# Swapping side chains on a minibinder for a YCII-related domain protein

The target was a YCII-related domain protein from Actinomycetes.

Target sequence: MSSYLLSVYNPAGSHEREFGPYPNAADMEAAFARTAEFNEFLQNSGTLVFAAGLSAPTLGVTVAPDGALIDGPAFHAESYLGGFWIIRAADFDVATRIAAQAAVACGGKVEVRQMESPED

Starting binder: PSEEEIREKAEQLAEMLRAIAPYNPEFIIRSALSYVVSYHRRRGFSREELRRVMEEAFELAGVDIEEFPELKEEVLDRYFR

This is the structural model for those sequences.
Amino acid sequence: MSSYLLSVYNPAGSHEREFGPYPNAADMEAAFARTAEFNEFLQNSGTLVFAAGLSAPTLGVTVAPDGALIDGPAFHAESYLGGFWIIRAADFDVATRIAAQAAVACGGKVEVRQMESPED
Amino acid sequence: PSEEEIREKAEQLAEMLRAIAPYNPEFIIRSALSYVVSYHRRRGFSREELRRVMEEAFELAGVDIEEFPELKEEVLDRYFR
């Protein structure tokens, strides 16, 4: 078993839109409901290690090596990390199949990366 | 925002919460609240008005507030700091 990071990236400005990264209320509601159901599945199967949504990128602070504080994200980008799952899976193929379910649930691309940690 | 607008936003949020709540996923509820607070504070809703929106939405949706007692204030603190 290895740990994998599944990442959702939202378009810049998503927290400044009434329905976030979604085009309307119905799409947002459906995506949140599907994502909630998917998370329950991960919990019940013992697959979920941790998951979180992140606050708006503009509420973050970037800290430089000299201790300087810069409001907001470290780089200007077209999208920013919006949320993630850490899962346990037997291998990358299994993790990718789980990520496909995550992508259907949230309605967007999900990036899969293996965490550099001991296998069990 | 008028009393009617506050009620309308509470009803919209309640519909989303009813769809989410059967799965008891605190972080997804937190994300939904964050989008609502982030957008509407920029449109002139006060902290107190958004607290009312969330409280009314929780009541309308049937979400047990005691299960998430600090969630509303945590989101408000984050966006109104």

Nothing was measured in a lab, so every structure and outcome here is a computed prediction.

## Helix 2 and its neighbours

Round 1 paired A32V with R42L, and the binder was predicted to attach far less firmly than the parent sequence, meaning the best design so far. On binder helix 2, A32 had rested against target F32, and R42 had formed a salt bridge with target E16. The variant had no reliable placement, which could reflect crowding by valine, the lost charge, or both.

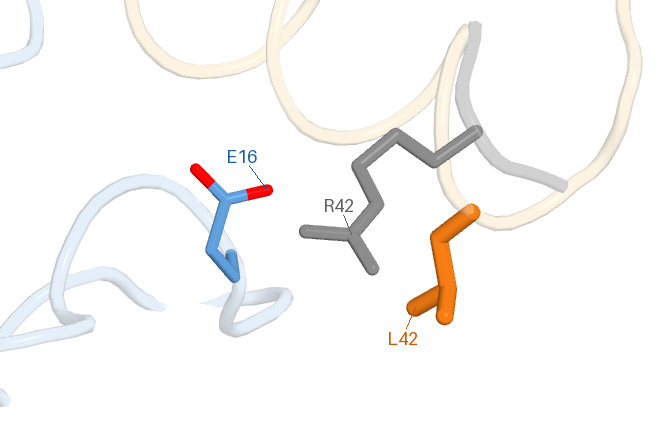
R42L overlaid on the parent pose, with the old side chain in gray, the new one in orange and target E16 in blue. Each close-up shows one of several predicted models, with close polar atoms joined by dashes; only those that persist from model to model count as bonds in the text.

Round 2 tested Y23R with R42L, and the result was a large loss in predicted binding. The binder's loop residue Y23 had lain across target A36, E37 and E40. Arginine might seem suited to those glutamates, but with both the ring and the R42 salt bridge gone, no convincing complex emerged.

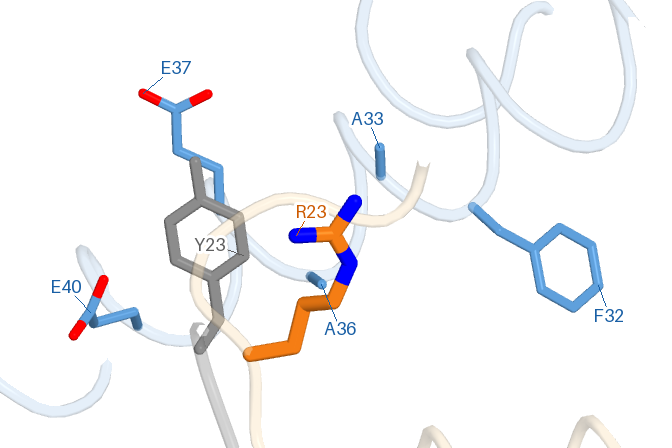
Y23R overlaid on the parent pose, near target A36, E37 and E40.

With F27I and A32I in round 3, computed binding fell sharply. Binder F27 had touched target N39, A51 and A52. The swaps removed that ring and added bulk beside target F32, but the docking was too uncertain to show which mattered.

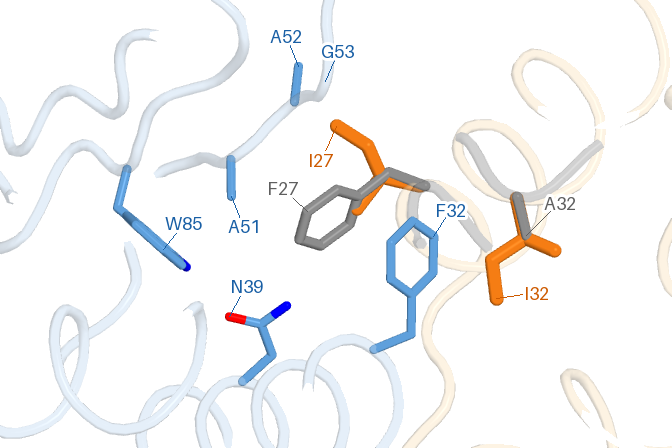
F27I and A32I overlaid on the parent pose, with target F32, N39, A51 and A52.

Round 4 brought K9I and Y23F, giving a much weaker binder by the model's reckoning. Isoleucine could not keep the salt bridge from K9, on binder helix 1, to target E18, while phenylalanine lacked the hydroxyl of binder Y23. The variant found no dependable pose, and neither swap was tested alone.

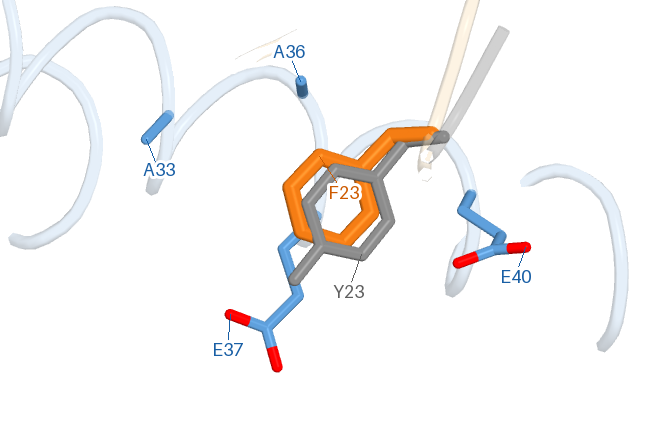
Y23F overlaid on the parent pose, beside target A36, E37 and E40.

## Helices 1 and 4

The E15D and Y79S variant of round 5 was expected to bind far less avidly than the parent sequence. Aspartate preserved a negative charge that had sat close to target E29. Serine removed the helix 4 tyrosine that had leaned on target A56 and L59 and hydrogen-bonded to the A56 backbone. That was a plausible cost, though no trustworthy pose supported blaming either swap.

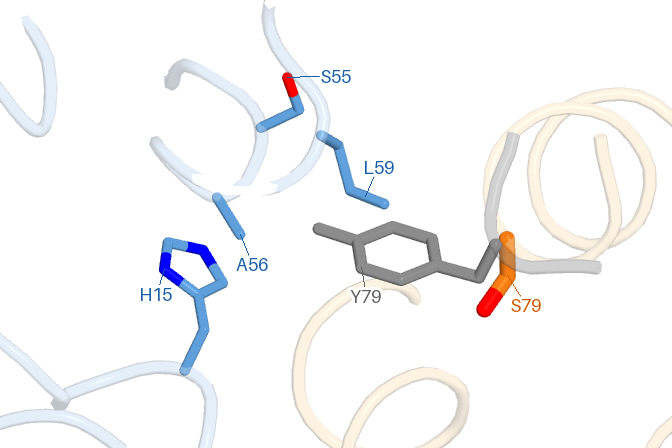
Y79S with target S55, A56 and L59.

Carrying R78S in round 6, the binder was predicted to attach more firmly. R78, on binder helix 4, had lain against target S55 and L59, whereas serine only grazed L59. The reduced contact did not explain the gain. R78S entered the parent sequence.

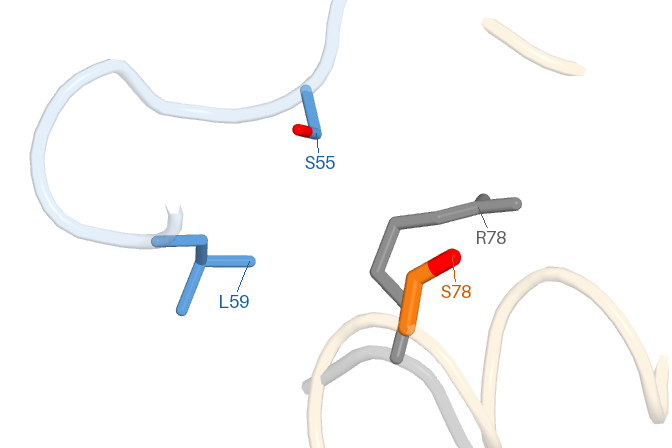
R78S with target S55 and L59.

## Along the face of helix 2

Round 7 examined S31E with Y35H, and the result was a large predicted loss in binding. Binder Y35 had hydrogen-bonded to target N10 and nestled among target residues including H15, G20, P21, M28 and F32. Histidine instead bonded to the target's E18 backbone and touched its F19 and M28.

Binder E31 stayed against target F32 and added a hydrogen bond to the target's G53 backbone. Elsewhere, binder S38 lost its packing against target H15, and binder Y79 lost its bond to target A56. The new hydrogen bonds apparently could not make up for the contacts given up.

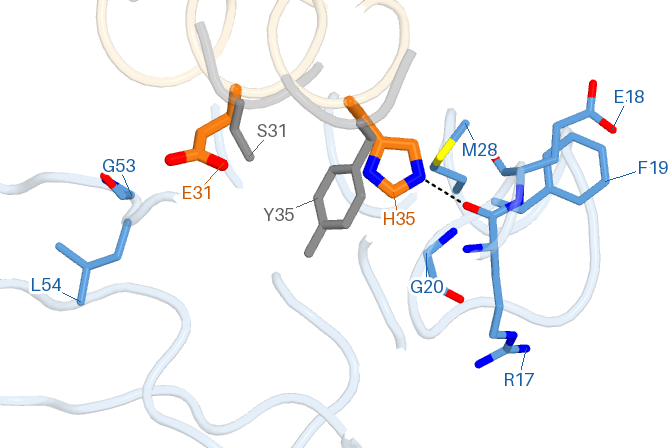
Y35H and S31E with target E18, F19, M28 and G53.

When round 8 made F27V alone, modelled binding dropped steeply. Valine still met target A51 and A52 but no longer reached N39. In this parent sequence, the smaller side chain probably left too little of that patch covered.

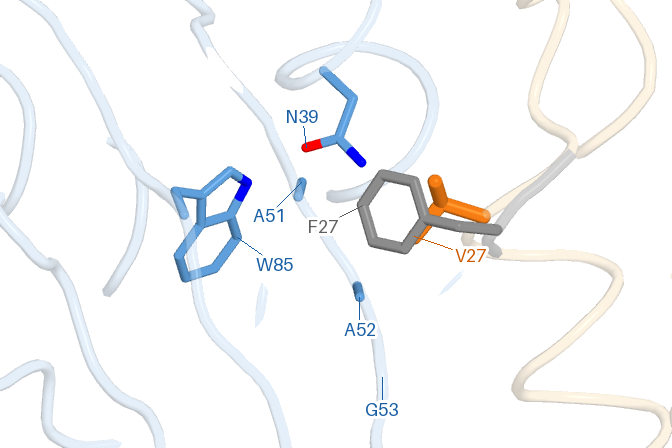
F27V with target N39, A51 and A52.

Round 9 isolated A32V, which the model reckoned a far weaker binder. Valine touched target F32 as alanine had, but binder M16 lost contact with that ring, and binder I20 picked up target A33 and A36. The extra bulk seemed to shift the surrounding packing, which may also have contributed in rounds 1 and 3.

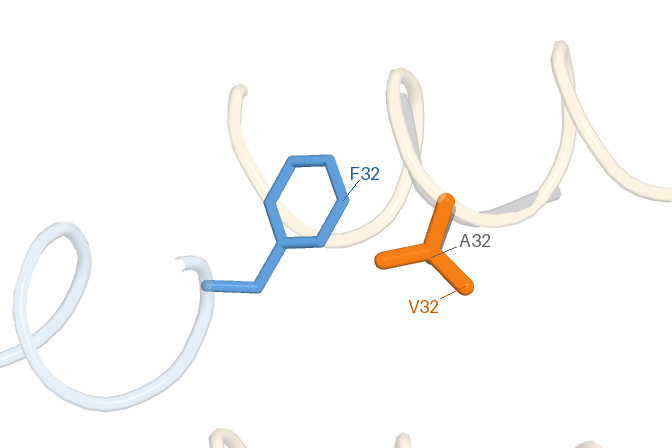
A32V beside target F32.

Round 10's F27Y and S31Q variant was expected to bind less avidly than the parent sequence. Binder Y27 kept the old ring's contacts and added hydrogen bonds to target N39 and W85, while binder Q31 remained against target F32. The contacts left the loss unexplained, although stripping water from polar groups can cost more than their new bonds repay.

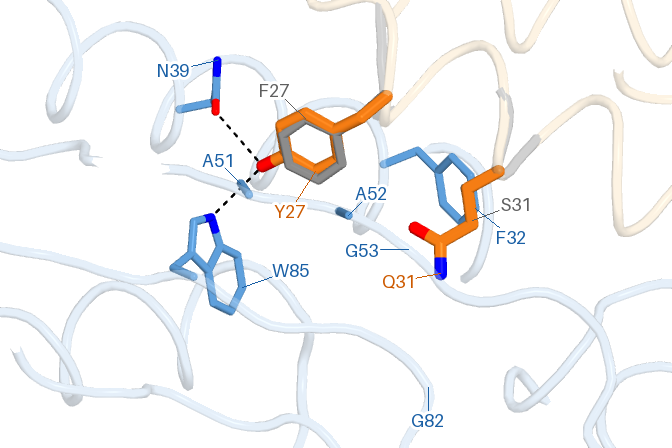
F27Y and S31Q with target F32, N39, A51, A52 and W85.

Carrying F27V and I28M in round 11, the binder was predicted to hold on more firmly. Binder V27 touched only target A52, and binder P25 lost contact with target A36. However, where binder I28 had met target F32 and T35 in the parent sequence, methionine reached A36 as well.

Since F27V alone had fared badly on the same parent, I28M made the difference, perhaps because a longer, flexible chain fitted the target helix better. Whether valine helped alongside it was not tested. Both swaps were carried forward.

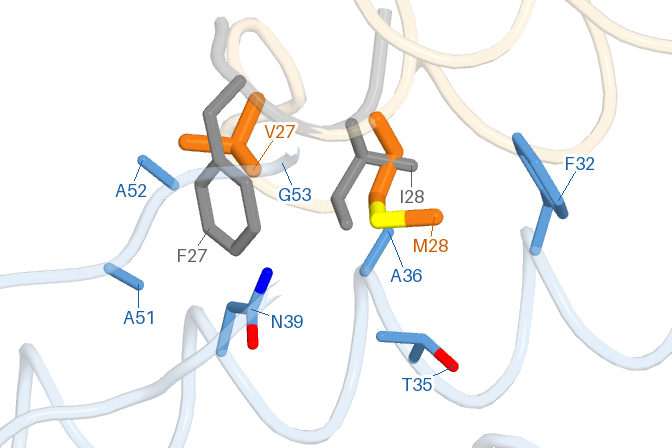
F27V and I28M with target F32, T35, A36 and A52.

Round 12 combined S38V and R42Q, and the computed result was a large loss in binding. Binder S38 had hydrogen-bonded to the backbone of target H15, next to the salt bridge between binder R42 and target E16. Valine lacked the hydroxyl and glutamine the charge, and either absence might explain why no clear binding mode appeared.

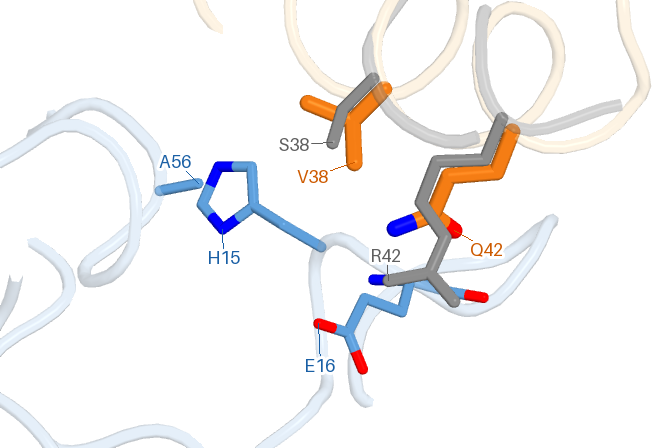
R42Q and S38V overlaid on the parent pose, with target H15, E16 and A56.

With Y35R in round 13, predicted binding went far down. The binder could no longer be placed with confidence. As with histidine in round 7, the replacement probably could not reproduce tyrosine's broad ring packing together with its hydrogen bond to target N10.

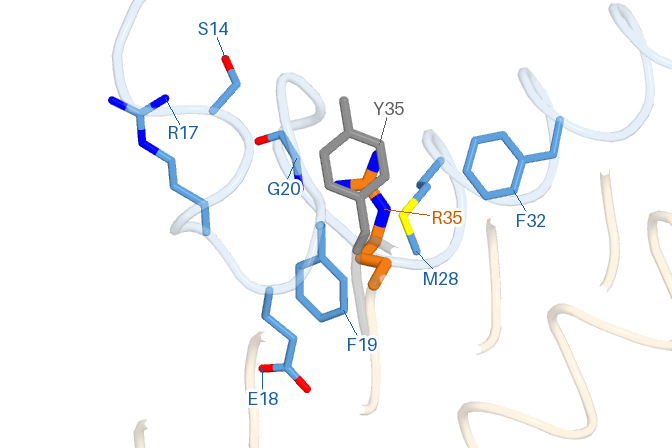
Y35R with target S14, E18, G20, M28 and F32.

Round 14 made M28A in the binder, leaving it much weaker by the model's estimate. Methionine had spanned target F32, T35 and A36, and the variant had no credible pose. A lone methyl group was presumably too short to cover that surface.

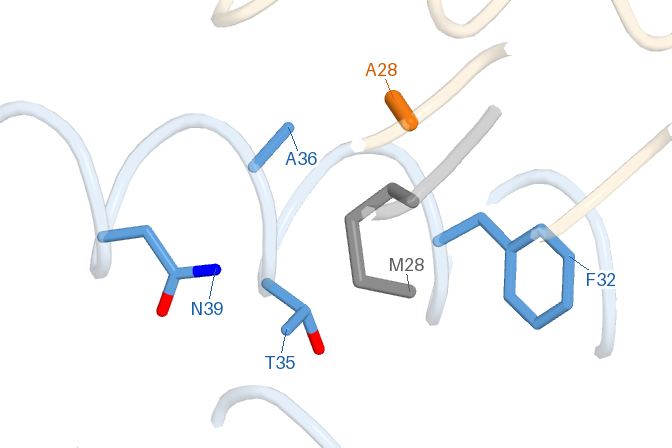
Binder M28A with target F32, T35, A36 and N39.

## Helix 1, helix 2 and a loop

The Q12L and M28A variant of round 15 was expected to bind far less avidly. Q12, on binder helix 1, had only brushed target E18 and F19. Leucine there did not rescue the loss of methionine, and the placement was again uncertain.

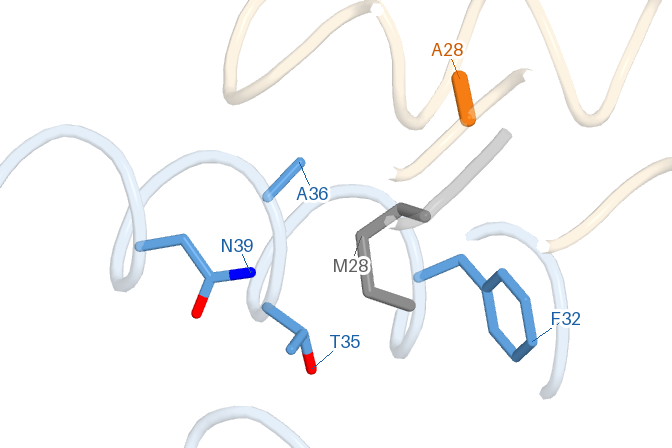
Binder M28A overlaid on the parent pose, near target F32, T35 and A36.

Carrying E15R and S46T in round 16, the binder was predicted to attach more firmly. On helix 1, arginine turned a like-charge encounter with target E29 into a salt bridge. Binder loop position 46 had no consistent target contact before or after, so the charge reversal was the likelier cause, though it was not isolated. Both swaps were kept.

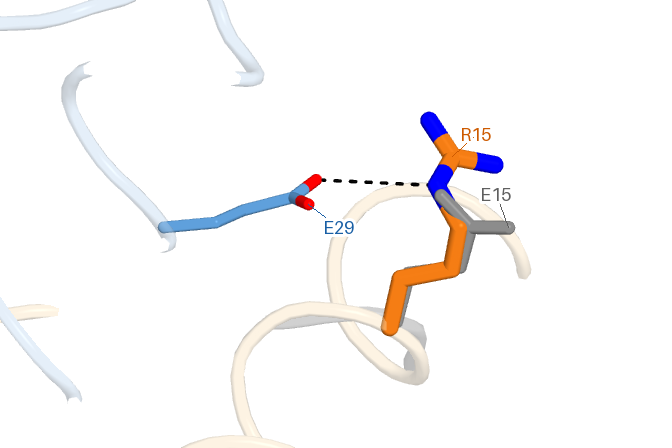
E15R with target E29.

## The whole interface

The best design came from round 16. It carried E15R, F27V, I28M, S46T and R78S, and was predicted to bind far better than the start.

Final binder: PSEEEIREKAEQLARMLRAIAPYNPEVMIRSALSYVVSYHRRRGFTREELRRVMEEAFELAGVDIEEFPELKEEVLDSYFR

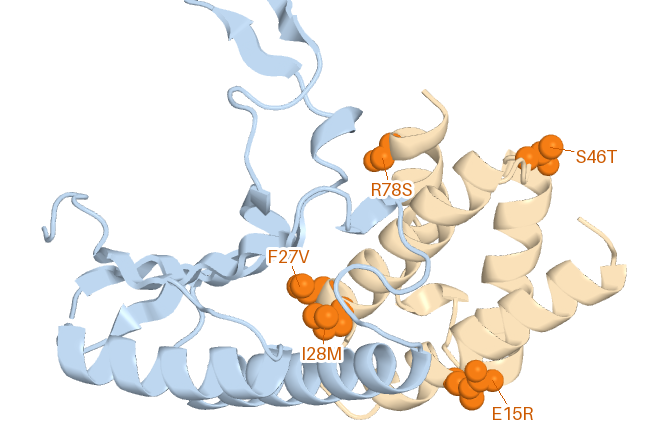
The final complex, with the target in pale blue, the binder in pale orange and side chains that differ from the start as orange spheres.

The predictions favored a close hydrophobic fit around target F32, supplied by binder M16, I20, a flexible methionine at 28 and a small alanine at 32. They also favored keeping tyrosine at binder position 35 and, on the evidence of paired swaps only, tyrosines at 23 and 79 and serines at 31 and 38. Positive side chains at binder positions 9, 15 and 42 matched target E18, E29 and E16, respectively, while serine was preferred to arginine at 78.

The binder changes to avoid, by these predictions, were branched bulk at 32, truncation at 28, replacing Y35, and shrinking F27 without methionine beside it. Extra hydrogen bonds were no guarantee of a gain, as both variants that introduced new ones were predicted to bind worse.